The target is a bacterial phosphotyrosine protein phosphatase I domain-containing protein.

Target sequence: MKPKILFVCIGNSCRSQMAEGFAKALAEEKIEAYSAGSRPLGYIHPRTIQVMHEVGIDISQHSSKSLYEVPQIHYDIVVGMGCGDACPQIKTTERLDWEIPDPFSGGAEDFKKVRDQIKKQVLELLKEKKFI

Starting binder sequence: NEEEKYYNKFLKFAKKKGVDAEELFKKLGVNEKEAKQLKYILGFFFEDLGEELSASGLYLIAKHFAREIKKANQ

The two are predicted to dock like this:
Amino acid sequence: MKPKILFVCIGNSCRSQMAEGFAKALAEEKIEAYSAGSRPLGYIHPRTIQVMHEVGIDISQHSSKSLYEVPQIHYDIVVGMGCGDACPQIKTTERLDWEIPDPFSGGAEDFKKVRDQIKKQVLELLKEKKFI
Amino acid sequence: NEEEKYYNKFLKFAKKKGVDAEELFKKLGVNEKEAKQLKYILGFFFEDLGEELSASGLYLIAKHFAREIKKANQ
């Protein structure tokens, strides 16, 4: 059974979508990656799609989802990125919290910085867990 | 009107990137109602995205919103 990793931010429109995209691109054969928002926006921010496309990852088929719209299963790892009290309520074997700024109100450079920061964190997590 | 204003800005940008808006919408498989909604959405977000958007990035964004529009109309 593949380990299941859930990435959570507030909107599921920027940060957690980037994380899901990187996790799938890097380790799809070893893990199952999901994302959700504590207050989902209902779409993926156009700049999120743009900056992920710039690094060869197509997330245009992803959806902005609530925590109740992902599979209601046990997650081996839950990673929060500014989701507030909702992240602590998710049942999981291991809970991580990444301090990643919300790029939503920012410009293109803010989105690129956040993307690169999330890529680094996802890479480190996957290496530490021996999924890559 | 405001919808048309935003869409005309989008059309000028798309032409600059070598994107034919009508062929784009046809490729995405949107009907007339969906195309009207998509035109407004793309025009609205173009003001925020500006000159940095590539032709392929534009296609992926349009594809995402076309999909969300179709889901909402079901």

All structures are computed, and the effect of each mutation is inferred from those predictions rather than measured.

## Step 1: L60S and H64I

L60S and H64I leave a weaker predicted binder than the starting design, the initial running best. In the binder's fourth helix, they trade a hydrophobic leucine for a small polar residue and a histidine for a hydrocarbon. Neither design docks with confidence, so no contacts explain the difference.

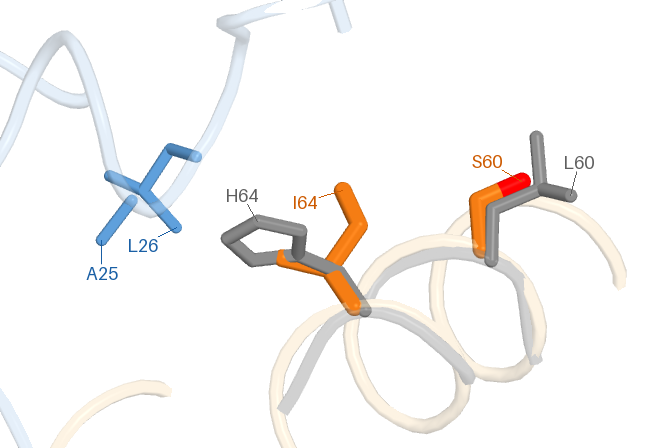
L60S and H64I near target Ala25 and Leu26, with the old binder laid onto the new pose, old side chains gray, new ones orange and target residues blue. In every panel, a dashed line is a polar contact in that particular model; the text follows the consensus of the predictions, so the two can differ.

## Step 2: L49R, S54E and K71L

As a result of L49R, S54E and K71L, predicted affinity is lost. The binder acquires a positive charge in its third helix and a negative one in the following loop, and gives up a lysine in its fourth helix. Its placement remains too uncertain to single out a cause.

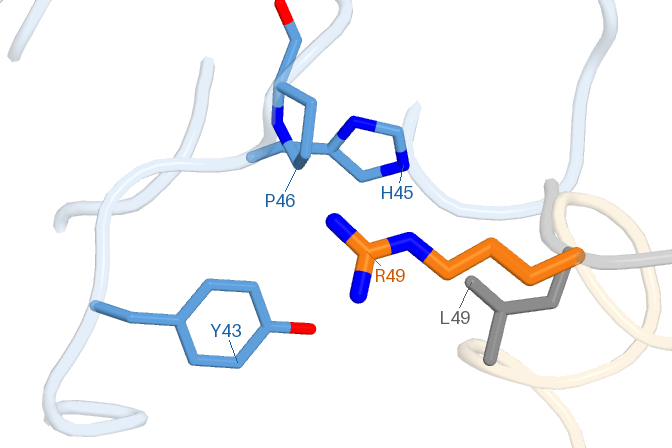
L49R near target Tyr43, His45 and Pro46, with the old binder laid onto the new pose.

## Step 3: G57R and R67Q

Predicted binding with G57R and R67Q is worse than that of the running best. The binder's fourth helix receives a bulky, charged side chain in place of glycine, while its Arg67 becomes neutral. Again there is no reliable pose to interpret.

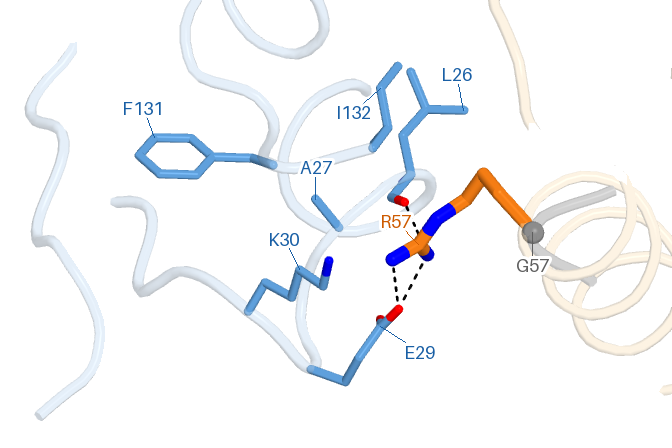
G57R near target Leu26, Glu29, Lys30 and Phe131, with the old binder laid onto the new pose.

## Step 4: I61W and H64F

I61W and H64F make the binder weaker in the prediction. They put two large aromatic groups about a turn apart on its fourth helix, but the added hydrophobic surface yields no well-defined complex.

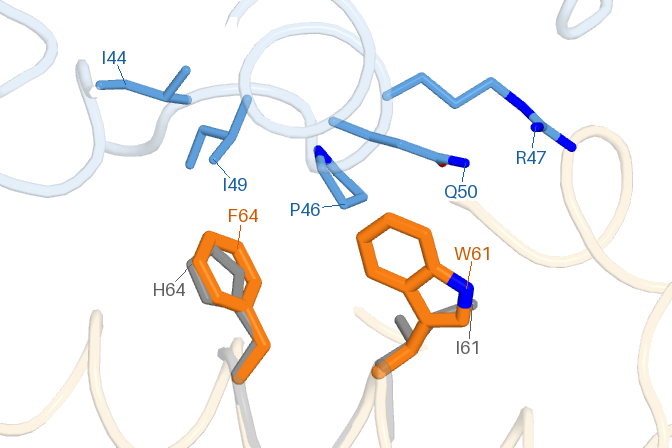
I61W and H64F near target Ile44, Pro46, Arg47, Ile49 and Gln50, with the old binder laid onto the new pose.

## Step 5: L60I and E68K

With L60I and E68K, computed affinity falls. In the binder's fourth helix, one mutation moves a side-chain branch closer to the backbone and the other reverses a charge. Docking stays uncertain, and the starting design remains the running best.

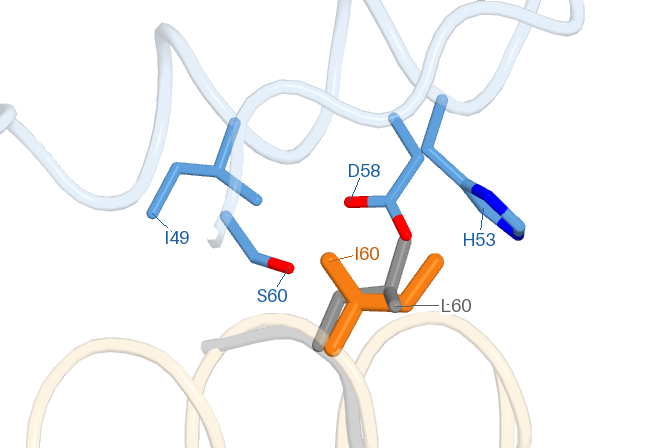
L60I beside target Ile49, His53, Asp58 and Ser60.

## Step 6: L49M and E68R

Predicted binding with L49M and E68R is far better than that of the running best, and both mutations are carried forward. The binder now adopts a confident pose. Its Met49, in the third helix, rests against target Pro46, Arg47 and Gln50, while its Arg68, in the fourth, hydrogen bonds to the backbone of target Gly42.

Unbranched methionine may follow this surface more easily than leucine, and arginine can donate hydrogen bonds to a backbone carbonyl where glutamate cannot. Arginine at binder position 49 and lysine at 68 produced no such pose, though both came with other mutations. Neither of the present changes is tested alone, so the gain belongs to the pair.

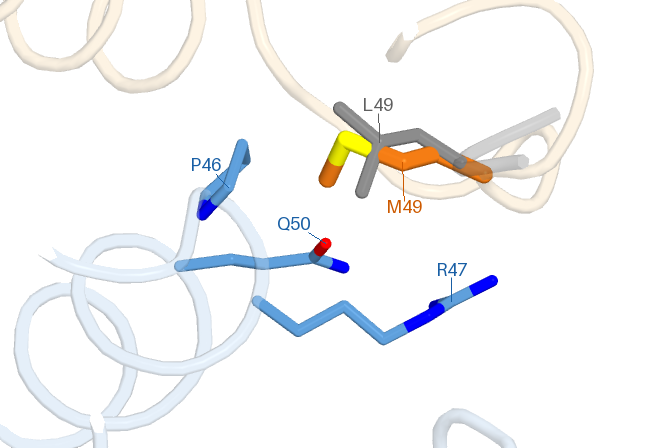
L49M beside target Pro46, Arg47 and Gln50.

## Step 7: L60D, F65R and R67Y

L60D, F65R and R67Y leave a much weaker predicted binder, which no longer docks reliably. All three alter contacts of its fourth helix. In the running best, binder Leu60 lies against target His53, Asp58 and Ser60, and binder Phe65 against target Tyr43 and Pro46. Binder Arg67 hydrogen bonds to the backbone of target Gln61. Charging two hydrophobic contacts is plausibly costly, especially when one becomes an aspartate next to target Asp58, but the three effects cannot be separated.

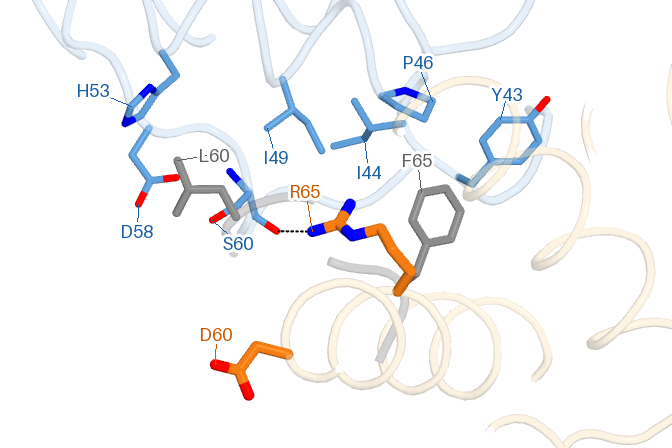
L60D and F65R near target Tyr43, Pro46, His53, Asp58 and Ser60.

## Step 8: S56E, K63V and R67P

As a result of S56E, K63V and R67P, predicted affinity drops sharply. The pose becomes uncertain once three polar partners in the binder's fourth helix are replaced: Ser56 hydrogen bonded to target His53, Lys63 formed a salt bridge with target Asp58, and Arg67 bonded to the backbone of target Gln61. Valine cannot pair with a charge, and proline may also distort the helix.

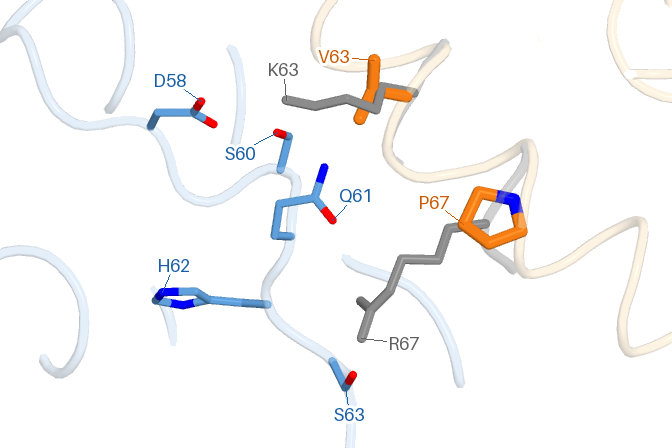
K63V and R67P near target Asp58, Ser60, Gln61, His62 and Ser63.

## Step 9: F45N, H64M and K71Y

For F45N, H64M and K71Y, modelled binding is worse than that of the running best. Binder Phe45, in the third helix, covered target Tyr43 and Pro46, whereas asparagine only grazes the proline. Methionine at binder position 64 keeps the histidine's packing against target Ile44, Ile49 and Ser60 and also reaches target Tyr43, but loses the hydrogen bonds to the Ile44 and Ser60 backbone. Binder position 71 makes no lasting contact either way. The lost ring packing, the lost hydrogen bonds or both could account for the decline.

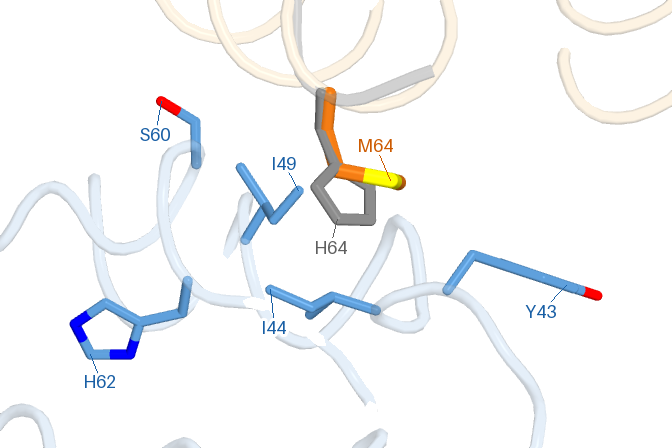
H64M beside target Tyr43, Ile44, Ile49, Ser60 and His62.

## Step 10: R67S and R68N

R67S and R68N give a binder that is expected to be weaker. Binder Ser67 only brushes target Gln61, losing the arginine's packing and backbone hydrogen bond, while binder Asn68 retains the bond to target Gly42. This points toward lost reach at binder position 67, although removing two positive charges may matter as well.

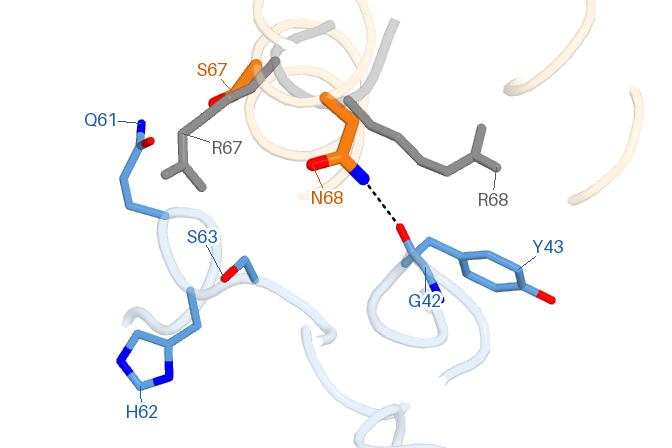
R67S and R68N near target Gly42, Tyr43, Gln61, His62 and Ser63.

## Step 11: F45L and R67I

With F45L and R67I, much predicted affinity is lost. Binder Leu45 still meets target Pro46 but, unlike phenylalanine, misses target Tyr43. Binder Ile67 lies against target Gln61 without the arginine's hydrogen bond, and binder Met49 loses contact with target Gln50. Together with steps 9 and 10, this suggests that simple hydrophobic contact is a poor substitute for the aromatic ring, the long hydrogen-bond donor or both.

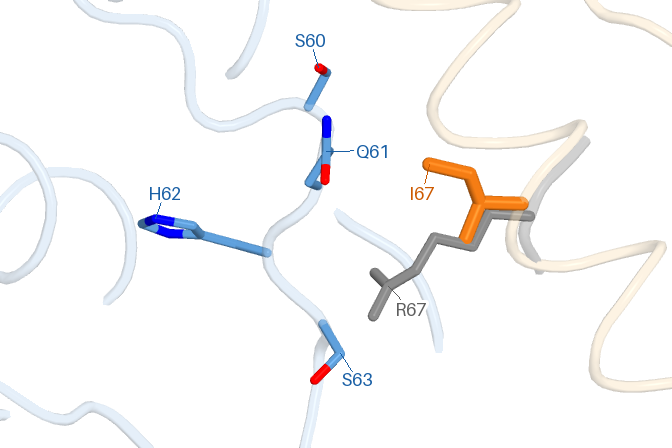
R67I beside target Ser60, Gln61, His62 and Ser63.

## Step 12: I61T

Predicted binding with I61T is worse than that of the running best. In the binder's fourth helix, isoleucine touched target Pro46 and Ile49, and the smaller, more polar threonine reaches only Pro46. Binder Ser54 gains hydrogen bonds to target Gln50, and binder Met49 shifts from Gln50 to target His45. Meanwhile, binder Asp48 and Ser56 lose their hydrogen bonds to target Arg47 and His53, respectively. In this sequence, the rearranged contacts apparently fail to make up for those lost.

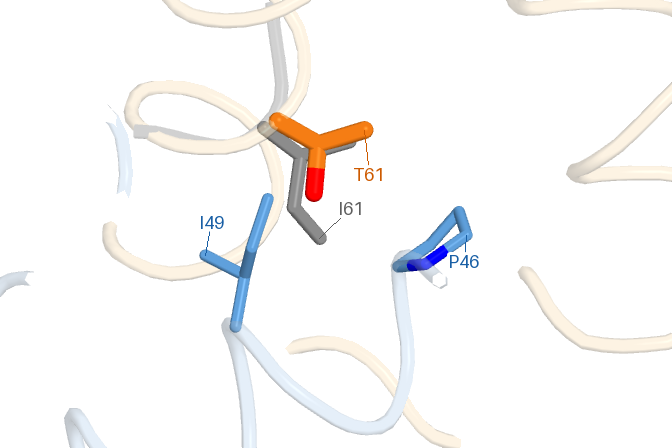
I61T beside target Pro46 and Ile49.

## Step 13: S54T

S54T leaves a stronger predicted binder, which becomes the running best. In the binder loop before the fourth helix, serine lightly touched target His53, and threonine skims both Gln50 and His53. Nearby, binder Ser56 gains packing against target His53. The extra methyl group may help seat the loop, although these small contact changes explain the gain only partly.

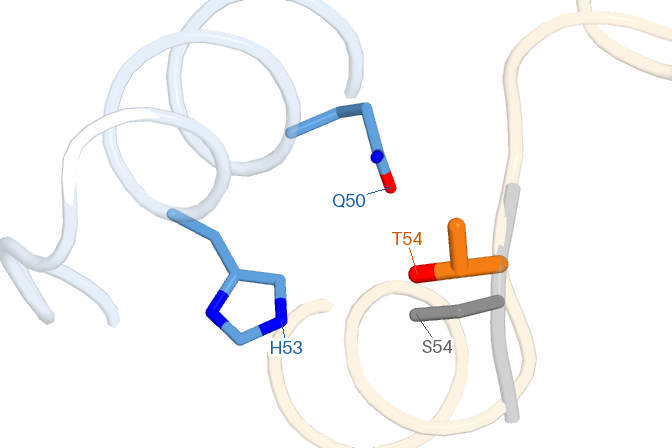
S54T beside target Gln50 and His53.

## Step 14: F25Y, F46L and I61T

As a result of F25Y, F46L and I61T, predicted affinity is gained, and all three are carried forward. Binder positions 25 and 46, in the second and third helices, have no persistent target contact before or after. Binder Thr61 again keeps target Pro46 and gives up target Ile49.

Elsewhere, binder Asp48 exchanges a backbone hydrogen bond for a salt bridge with target Arg47, the backbone of binder Thr54 bonds to target Gln50, and binder Lys63 settles against target Gln61. Binder Ser56 loses its bond to target His53, and binder Phe65 leaves target Pro46.

Since I61T alone was unfavorable in step 12, its effect may depend on binder Thr54, or the other two mutations may outweigh it by adjusting the binder's own packing.

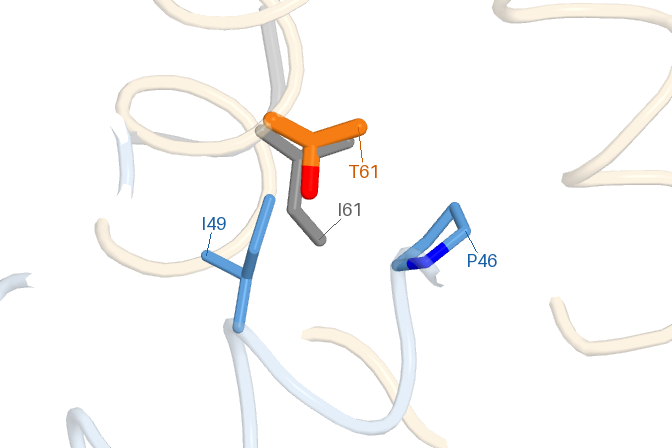
I61T beside target Pro46 and Ile49.

## Step 15: L53K, L60M and K63H

Computed binding with L53K, L60M and K63H is far worse than that of the running best, and no dependable pose remains. Binder Leu53, in the loop, had rested on target Gln50, and binder Leu60 on target Ile49, His53 and Ser60. Binder Lys63 had paired with target Asp58, a role for which the shorter, mostly neutral histidine is poorly suited. Losing that salt bridge may contribute, as may either leucine replacement.

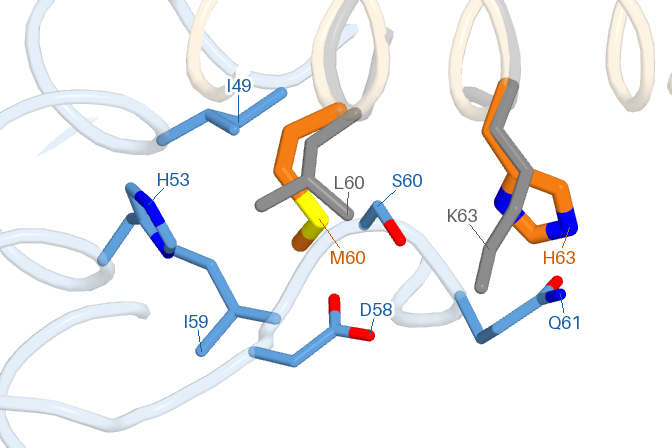
L60M and K63H near target Ile49, His53, Asp58, Ser60 and Gln61, with the variant laid onto the earlier design's pose.

## Step 16: K5R and D48P

K5R and D48P leave a binder predicted to be about equally good, and the running best is retained. Binder position 5, in the first helix, makes no sustained target contact. Binder Pro48 gives up the aspartate's salt bridge and only grazes target Arg47, while binder Met49 gains contact with target His45. The salt bridge therefore seems dispensable here, or its loss is offset.

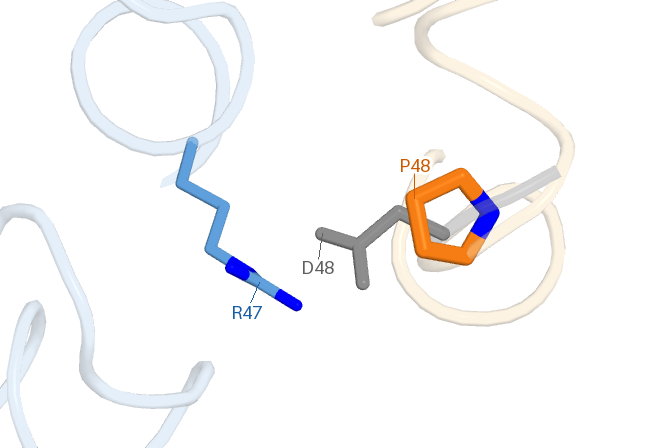
D48P beside target Arg47.

## Step 17: K16Q and K63R

With K16Q and K63R, predicted affinity falls steeply. Binder position 16, in the first helix, has no regular target partner in either form. Binder Arg63 preserves the lysine's salt bridge with target Asp58 and its packing on target Gln61, and adds a hydrogen bond to target Ser60. The salt bridge between binder Asp48 and target Arg47 disappears, but step 16 tolerated that loss, so the contacts do not explain so large a decline.

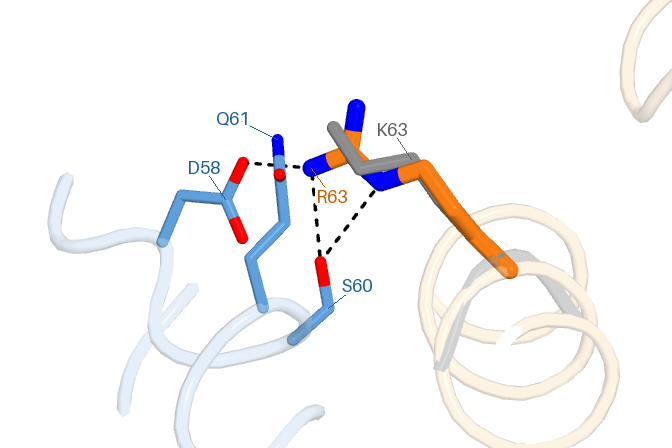
K63R beside target Asp58, Ser60 and Gln61.

## Step 18: K63R

Predicted binding with K63R alone is worse than that of the running best, though by less than in step 17. The arginine again keeps the contacts with target Asp58 and Gln61 and adds the bond to target Ser60, and binder His64 gains packing against target Tyr43. The contacts offer no clear reason for the loss, although the broader guanidinium group may fit less comfortably than lysine's amine. The comparison also suggests that K16Q contributed to the previous drop.

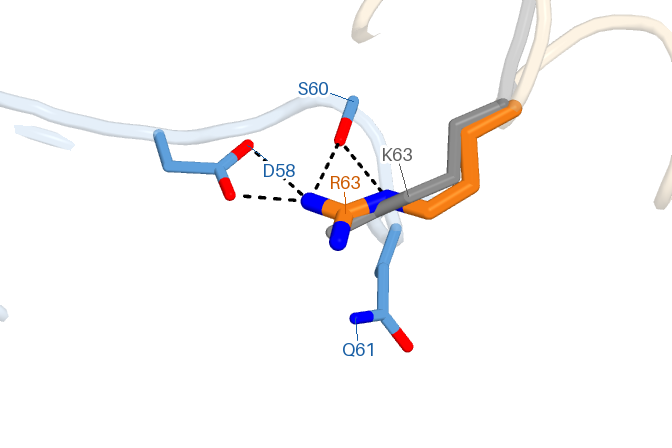
K63R beside target Asp58, Ser60 and Gln61.

## The final design

The best design overall is that of step 14. It carries F25Y, F46L, L49M, S54T, I61T and E68R, docks with confidence, and is predicted to bind far better than the starting design.

Final binder sequence: NEEEKYYNKFLKFAKKKGVDAEELYKKLGVNEKEAKQLKYILGFFLEDMGEELTASGLYLTAKHFARRIKKANQ

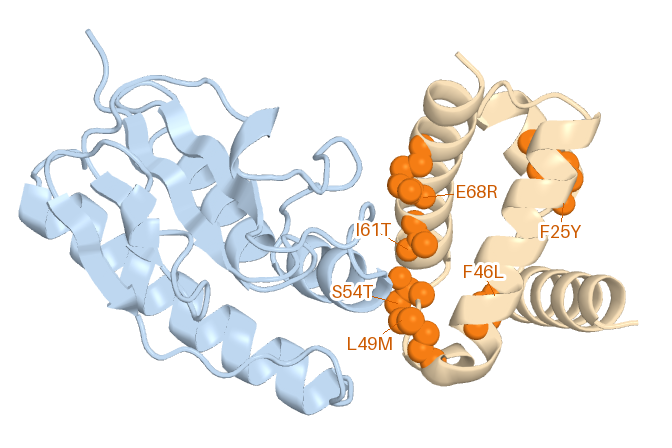
The final complex, with the target pale blue, the binder pale orange and side chains that differ from the start as orange spheres.

## What the target wants from a binder

The predictions favor a binder that covers the target's helical residues Pro46, Ile49, Gln50 and His53 with mostly nonpolar side chains and offers polar partners to the flanking loops. On the binder, that means flexible Met49 against target Pro46 and Arg47, aromatic Phe45 and Phe65 against target Tyr43, Leu53 against target Gln50, and Leu60 against target Ile49, His53 and Ser60. Threonine is preferred to serine at binder position 54, beside target Gln50, whereas binder Thr61 is favored only in combination.

In the loops, the preferred partners often bind the target's backbone: binder His64 bonds to Ile44 and Ser60, binder Arg67 to Gln61, and binder Arg68 to Gly42. Target Asp58 is best served by lysine at binder position 63, where even arginine is predicted to bind less well. Binder Asp48 and Glu52 pair with target Arg47, although Asp48 appears replaceable.

The predictions disfavor charges at the binder's hydrophobic contacts, smaller residues in place of its Phe45, and replacements for its His64 or Arg67 that give up their backbone hydrogen bonds. Most of this evidence comes from combined mutations, so it supports the overall pattern more firmly than any single position.